# Side-chain requirements of a minibinder against a Branchiostoma calmodulin-like protein

The site on this calmodulin-like protein from Branchiostoma posed a problem of mixed chemistry. Methionines, aliphatic residues and aromatic rings lay close to acidic and basic side chains, so a binder had to meet both nonpolar and charged surface. The candidate was a 63-residue minibinder with two helices.

Target sequence: MEELQKYKAVFDQFDTSGDNKISQSELKAAMAQLGHHPTDDVLEMAMEELDQDKSGFLNFPEFMEFCQMQPPQGEDPCAKYRQAFEALDTDGSGYIGVDELRVIFESTGAKVSERMLQRIAVKLGGDDGRINFEEFVTLMQSQA

Starting binder sequence: PSPATVKKMIKKAMRLVLKSVIVLILIEERERREGGISPREKRRLERLSRYLFRRGRAAFMRA

Folding the sequences together gives this model.
Amino acid sequence: MEELQKYKAVFDQFDTSGDNKISQSELKAAMAQLGHHPTDDVLEMAMEELDQDKSGFLNFPEFMEFCQMQPPQGEDPCAKYRQAFEALDTDGSGYIGVDELRVIFESTGAKVSERMLQRIAVKLGGDDGRINFEEFVTLMQSQA
Amino acid sequence: PSPATVKKMIKKAMRLVLKSVIVLILIEERERREGGISPREKRRLERLSRYLFRRGRAAFMRA
Repeated sequence: MEELQKYKAVFDQFDTSGDNKISQSELKAAMAQLGHHPTDDVLEMAMEELDQDKSGFLNFPEFMEFCQMQPPQGEDPCAKYRQAFEALDTDGSGYIGVDELRVIFESTGAKVSERMLQRIAVKLGGDDGRINFEEFVTLMQSQA
Repeated sequence: PSPATVKKMIKKAMRLVLKSVIVLILIEERERREGGISPREKRRLERLSRYLFRRGRAAFMRA
């Protein structure tokens, strides 16, 4: 896991006290060293979501989680979304609906009731219970 | 990786996204019940949903 060692090295560099935690300002500096420049708003959201004890610090697992949420640099995300949509649109209909959702859960060994599949389809696809590629991209680009 | 392997990775990543949606649905169901859901429990579940969604989206982008 070369990625893990890279992140650990950066984390340790900024954990000057040796207590296995870094502050928000250190997080910003660590992200810059990794080539990312999140805005202060993104950093504040990350601290709110990841800092479980609200100490103002992140431990290494929390730091790793934030790093893994950053978008890849230099890649065209549209091609990745098209690839993903085509993999999920098993019958080539141009839509993801209940049938495609069922396949996703079954192929990964999870059990989900038909009622829940329908609830998911309606929540994502609205009244017709299915989403096209444009709606899929909008979902993936949401700030959720 | 083979095209079949990439497709499997995409489906696993999508499962995480779909689990985040399930959490949101469960919050909505609990809010409609008498007694509701405590603000603290709601915030905890919303945090879980955001975690699952972001983890799944990042996995798509790495697949």

Each round made one or two substitutions in the current lead, initially the starting design, and compared the variant with that lead. All structures, and every gain, loss or lack of effect, were computed rather than measured.

## 1. Ile10Glu+Phe53Lys

Ile10Glu+Phe53Lys ranked far worse than the starting design. Ile10, on the first helix, had rested against target Gln83, Ala84, Ala87 and Leu88, and Phe53, on the second, against target Leu139, Met140 and Ala144. The variant could not be placed reliably. Charge was probably costly on these largely nonpolar patches, although neither substitution could be blamed individually.

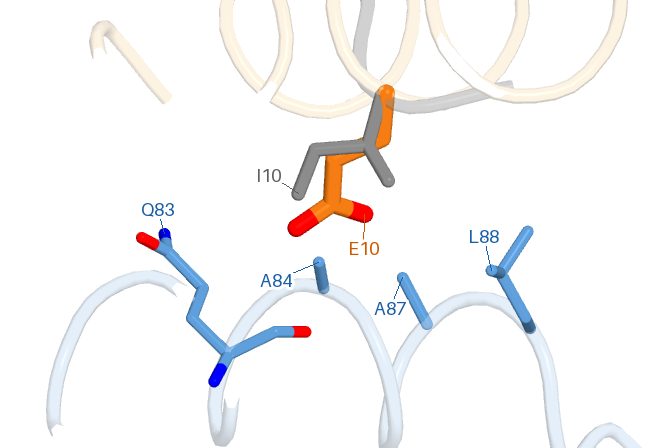
Ile10Glu overlaid on the earlier pose near target Gln83, Ala84, Ala87 and Leu88, with the old side chain gray, the new one orange and target residues blue. In every panel, a dashed line is a polar contact in that particular model; the description keeps to bonds found in a majority of the models.

## 2. Tyr51Arg

Tyr51Arg scored level with the current lead and was not kept. This second-helix position exchanged packing against target Met69 for a backbone hydrogen bond to target Glu49. Contacts elsewhere were both gained and lost, and the changes apparently balanced.

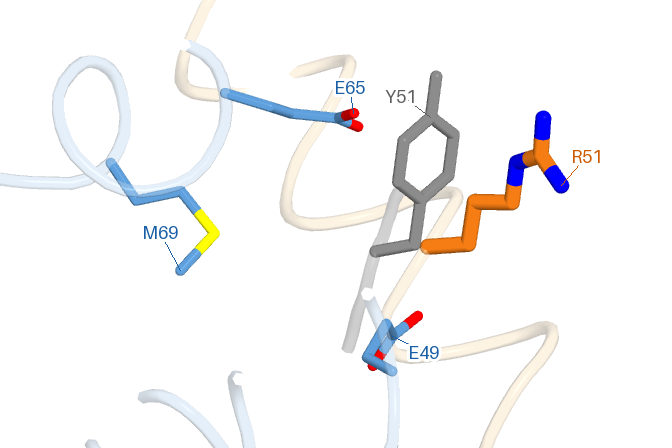
Tyr51Arg with target Glu49, Glu65 and Met69.

## 3. Leu18His

Leu18His gave a far poorer predicted binder. Leu18, midway along the first helix, had nestled against target Leu101, Ile104 and Phe105, whereas the histidine variant had no dependable binding mode. A polar imidazole presumably could not recover the cost of shedding water among these hydrocarbon side chains.

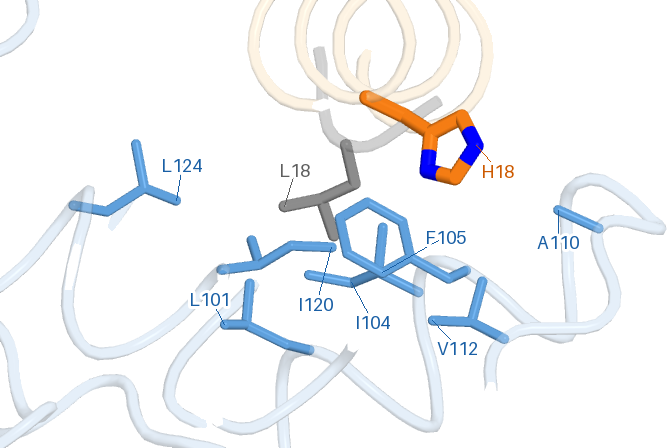
Leu18His among target residues including Leu101, Ile104 and Phe105.

## 4. Met14Gln+Arg15Trp

Met14Gln+Arg15Trp was computed to be strongly unfavorable. On the first helix, Met14 had contacted target Leu88, Ile104, Phe136 and Met140, while Arg15 had lain against target Phe105 and Thr108, hydrogen-bonding to the latter's backbone. No convincing complex emerged. A polar amide in nonpolar surroundings, a rigid indole replacing a flexible chain, or both could have been responsible.

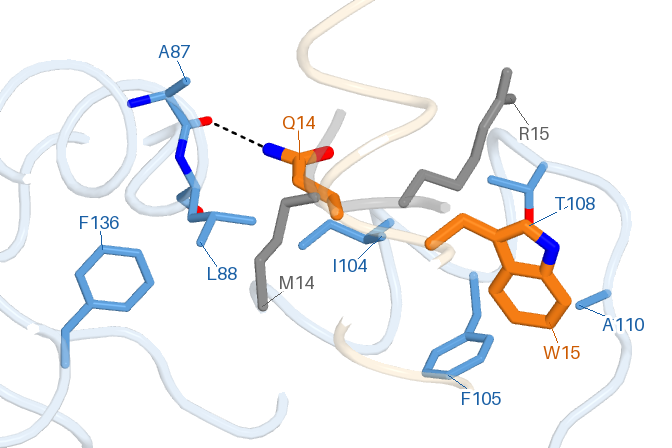
Met14Gln+Arg15Trp near target Leu88, Ile104, Phe105, Thr108 and Phe136.

## 5. Arg50Tyr+Tyr51Arg

Arg50Tyr+Tyr51Arg left the ranking essentially unchanged and was set aside. Binder position 50 moved from target Ala144 to Met45 and Glu49, while position 51 left target Met69 and formed a salt bridge with Glu49. The new ion pair thus came with no net predicted benefit.

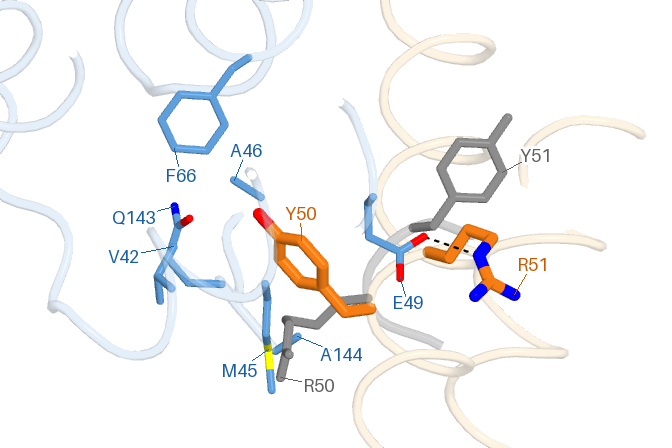
Arg50Tyr+Tyr51Arg near target Met45, Glu49 and Ala144.

## 6. Lys11Tyr

Lys11Tyr scored far above the starting design and became the current lead. The lysine, on the first helix, had only grazed the target, but tyrosine packed against target Leu88, Val103, Ile104 and Ser107. Its broad, uncharged ring probably covered this mostly nonpolar patch well enough to outweigh a lost contact between binder Lys7 and target Ala87.

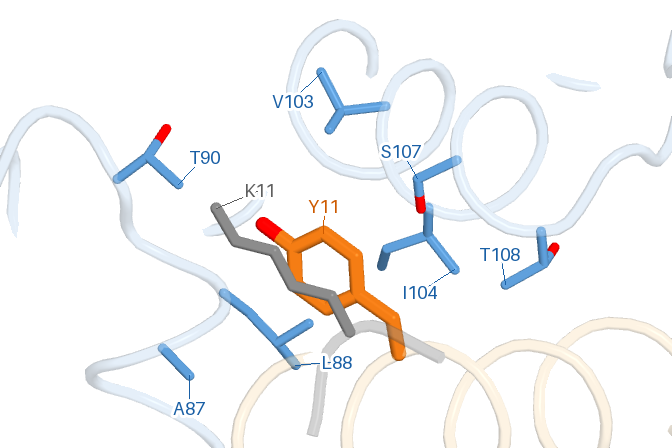
Lys11Tyr near target Leu88, Val103, Ile104 and Ser107.

## 7. Ala63Tyr

Ala63Tyr was computed to be neutral and was not retained. The binder's last residue hydrogen-bonded to target Lys80 through its backbone in both versions, which may explain why a larger side chain made little difference.

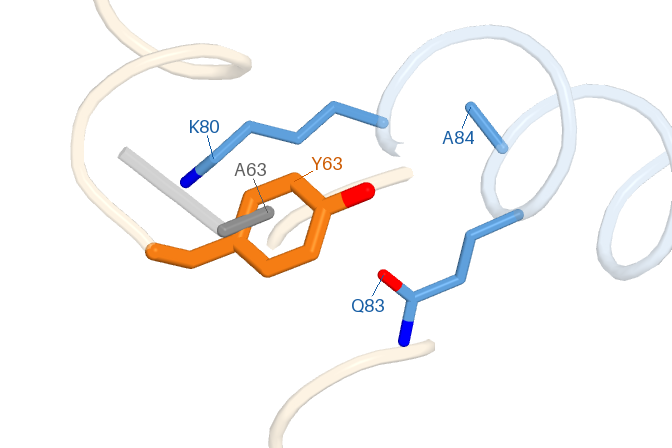
Ala63Tyr with target Lys80, Gln83 and Ala84.

## 8. Ile25Lys+Met61Phe

Ile25Lys+Met61Phe scored far below the current lead. Ile25, on the first helix, had contacted target Met116, Arg119, Ile120 and Lys123, and Met61, ending the second, had met target Pro72, Pro77, Lys80 and Tyr81. The variant's placement was uncertain. Lysine may have been repelled by its basic neighbors, or phenylalanine may have fitted less readily than flexible methionine.

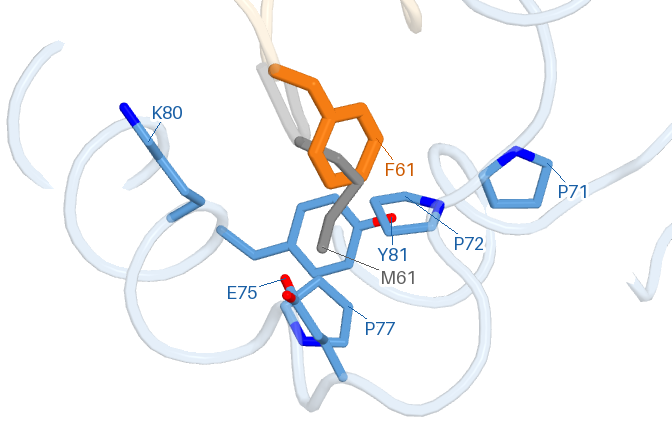
Met61Phe near target Pro72, Pro77, Lys80 and Tyr81.

## 9. Val21Gly

Val21Gly was expected to hurt binding severely. Valine had packed against target Ile120 and Lys123, whereas glycine kept no consistent contact. Removing the side chain probably left a gap in the interface, and glycine's flexibility may also have weakened the first helix.

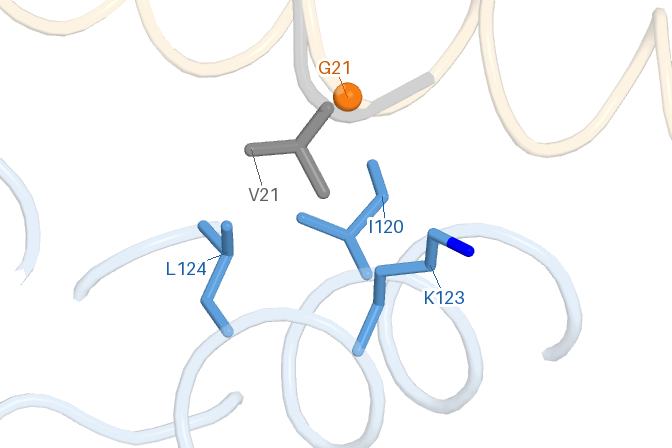
Val21Gly with target Ile120, Lys123 and Leu124.

## 10. Leu24Asp

Leu24Asp gave a better predicted binder and was carried forward with Tyr11. Leucine had leaned on target Lys123 from the first helix, while aspartate hardly reached it. A negative charge near that lysine may have helped, although no salt bridge appeared. New packing of binder Val17 against target Leu139, and binder Ile22 against target Val112, could also have contributed, despite losses elsewhere.

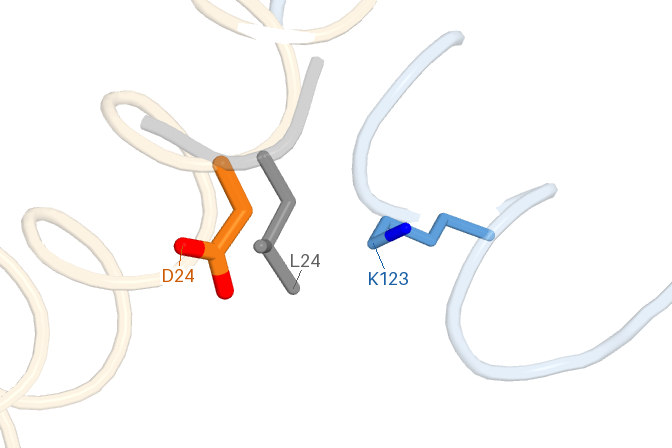
Leu24Asp beside target Lys123.

## 11. Phe53Gln

Phe53Gln ranked alongside the current lead and was not adopted. Glutamine gave up the ring's contacts with target Leu139 and Met140, but binder Arg57 gained hydrogen bonds to the backbone of target Leu139 and Gln141, perhaps in compensation. Loss of this ring alone therefore seemed unlikely to explain round 1.

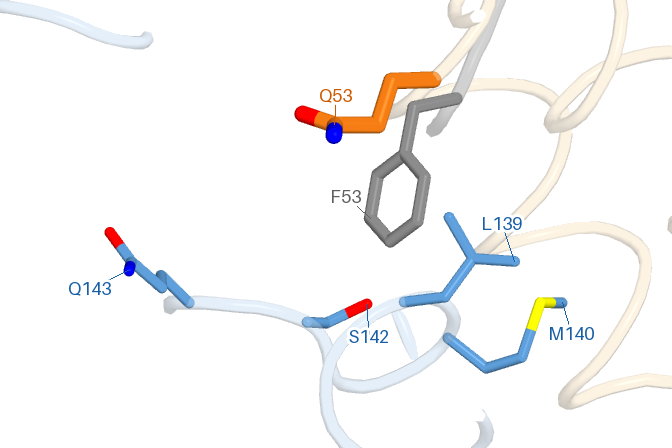
Phe53Gln with target Leu139, Met140, Ser142 and Gln143.

## 12. Arg62Asp

Arg62Asp ranked worse than the current lead. Near the end of the second helix, arginine had merely brushed target Gln68, and aspartate made no lasting contact, so local interactions explained little. The penalty may have been indirect, since binder Arg54 lost its packing against target Met69 and binder Arg57 its hydrogen bond to the backbone of target Met140.

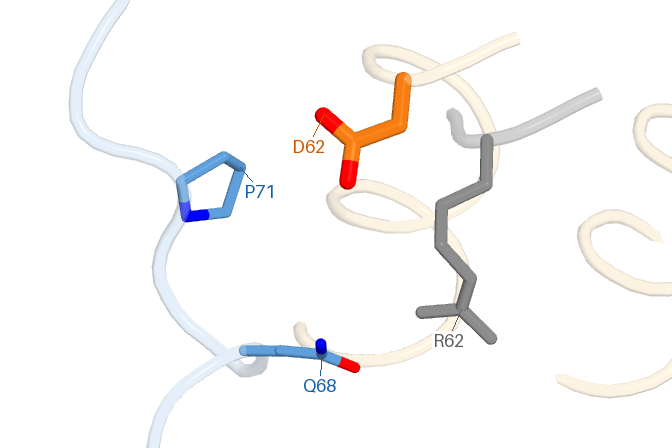
Arg62Asp with target Gln68 and Pro71.

## 13. Asp24Tyr

Asp24Tyr was computed to be unfavorable, so aspartate stayed. Tyrosine restored packing against target Lys123, but binder Val21 lost contact with that lysine, and binder Tyr11 with target Ile104. Both leucine and tyrosine had now ranked below aspartate, suggesting that negative charge or small size mattered more here than direct packing.

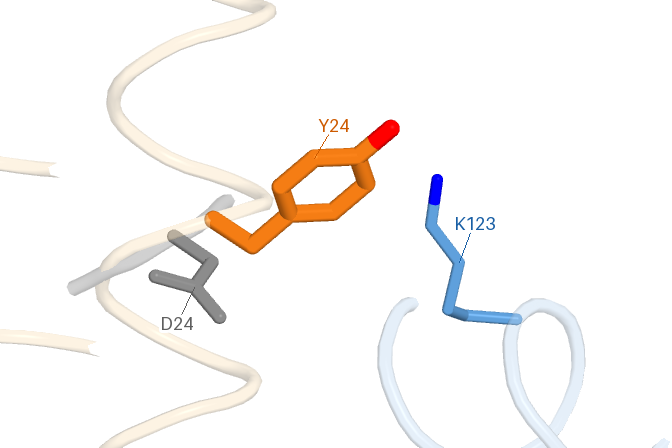
Asp24Tyr beside target Lys123.

## 14. Ile25Lys+Leu26Val

Ile25Lys+Leu26Val produced a much poorer predicted binder, with no well-defined complex. Leu26 had only skimmed target Met116, whereas Ile25 had sat among target Met116, Arg119, Ile120 and Lys123. Together with round 8, this cast suspicion on placing lysine in a nonpolar patch flanked by positive charge. Ile25Lys was never tested alone, however, and valine's lower helix propensity could have contributed.

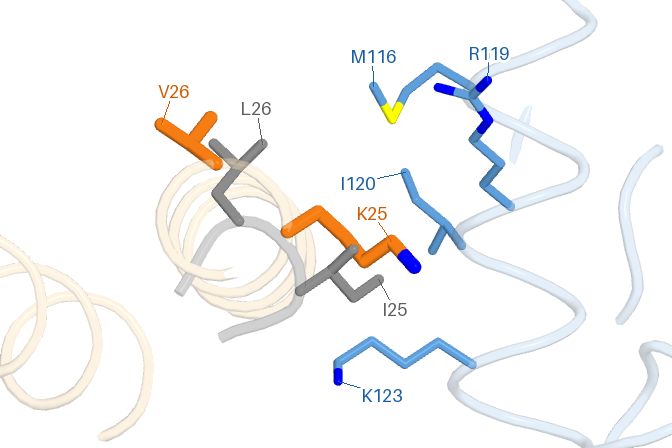
Ile25Lys+Leu26Val with target Met116, Arg119, Ile120 and Lys123.

## 15. Tyr51Arg+Phe60Leu

Tyr51Arg+Phe60Leu scored above the current lead, and both substitutions were kept. By this stage Tyr51 had been touching target Met45, Glu49 and Met69 and hydrogen-bonding to Glu65. Arginine preserved the Met69 contact and formed a salt bridge with Glu65. Farther along the second helix, Leu60 retained phenylalanine's contacts with target Tyr81, Ala84 and Met140, but not Lys80.

Charge pairing, an easier fit for the smaller leucine, or both may have helped. Tyr51Arg had been neutral in round 2, but in a different background and with different contacts, so the credit could not be assigned to Phe60Leu alone.

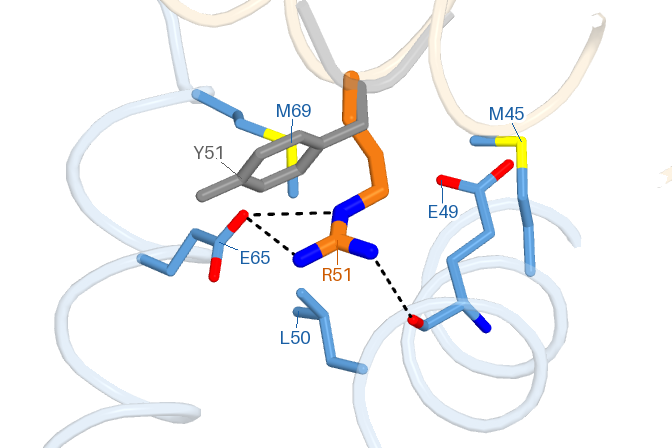
Tyr51Arg near target Met45, Glu49, Glu65 and Met69.

## 16. Arg54Trp

Arg54Trp scored below the current lead. Tryptophan kept this second-helix position's contacts with target Met45 and Met69 and added Ala46, so packing did not explain the decline. One possibility was that positive charge suited a region containing target Glu49 and Glu65.

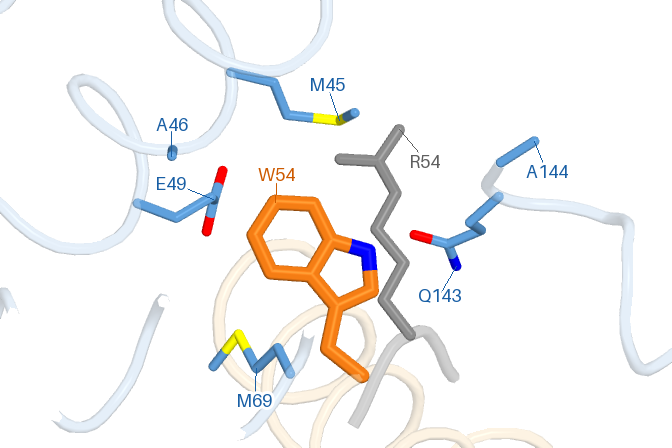
Arg54Trp near target Met45, Ala46, Glu49 and Met69.

## 17. Met14Gly

Met14Gly ranked far worse than the current lead. Methionine had reached target Leu88, Ile104 and Phe136, whereas glycine scarcely met Ile104. As at binder position 21, the likely costs were unfilled nonpolar space and a less stable helix.

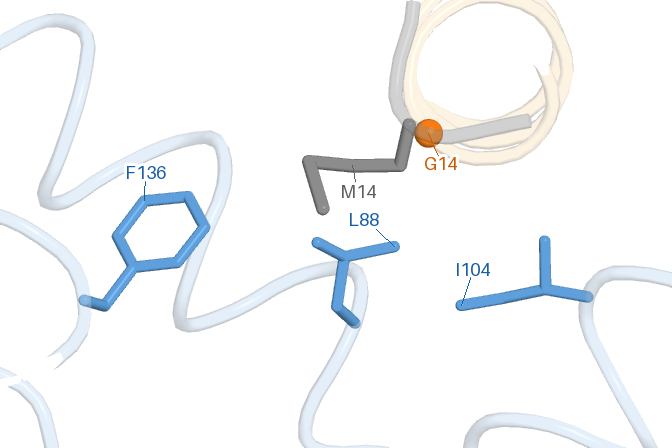
Met14Gly with target Leu88, Ile104 and Phe136.

## 18. Met14Arg

Met14Arg was expected to hurt binding greatly. Methionine's packing against target Leu88, Ile104 and Phe136 gave way to a complex that could not be modelled with confidence. Length alone was apparently insufficient: the arginine, glycine and earlier glutamine variants were all consistent with a need for nonpolar bulk here.

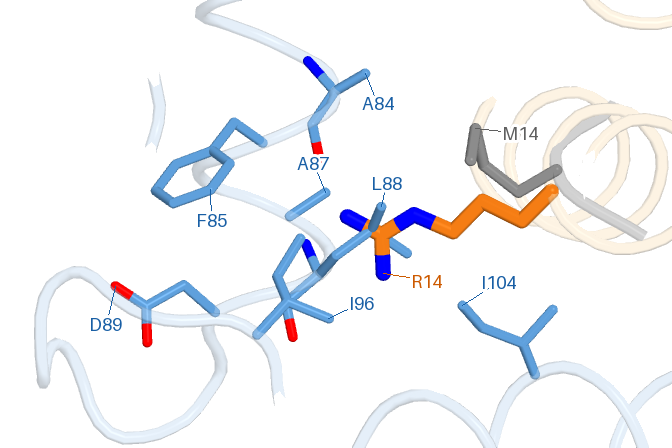
Met14Arg overlaid on the earlier pose near target Phe85, Leu88, Ile96 and Ile104.

## The final design and the preferences of the site

The best design overall came from round 15 and carried Lys11Tyr+Leu24Asp+Tyr51Arg+Phe60Leu. It was a far better predicted binder than the starting design, and its interface was modelled with confidence.

Final binder sequence: PSPATVKKMIYKAMRLVLKSVIVDILIEERERREGGISPREKRRLERLSRRLFRRGRAALMRA

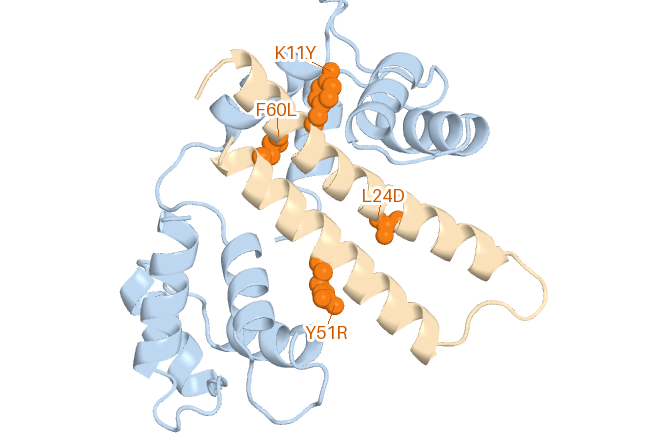
The whole final complex, with the target pale blue, the binder pale orange and side chains that differ from the start shown as orange spheres.

The predictions favored a continuous, largely nonpolar face on the binder's first helix. Single substitutions gave the clearest support for an aromatic tyrosine at position 11 and for hydrophobic side chains at Met14, Leu18 and Val21. Ile10 and Ile25 appeared to extend this face, although their evidence came only from paired substitutions. At its edge, near target Lys123, position 24 scored best with a small acidic residue.

On the binder's second helix, the predictions favored Arg51 together with Leu60, and the retention of arginine at positions 54 and 62, while position 53 tolerated glutamine and the terminal position 63 tolerated tyrosine. They argued against adding aromatic bulk at positions 24 and 54, and most strongly against placing glycine, polar or charged residues in the hydrophobic center of the first helix's binding face.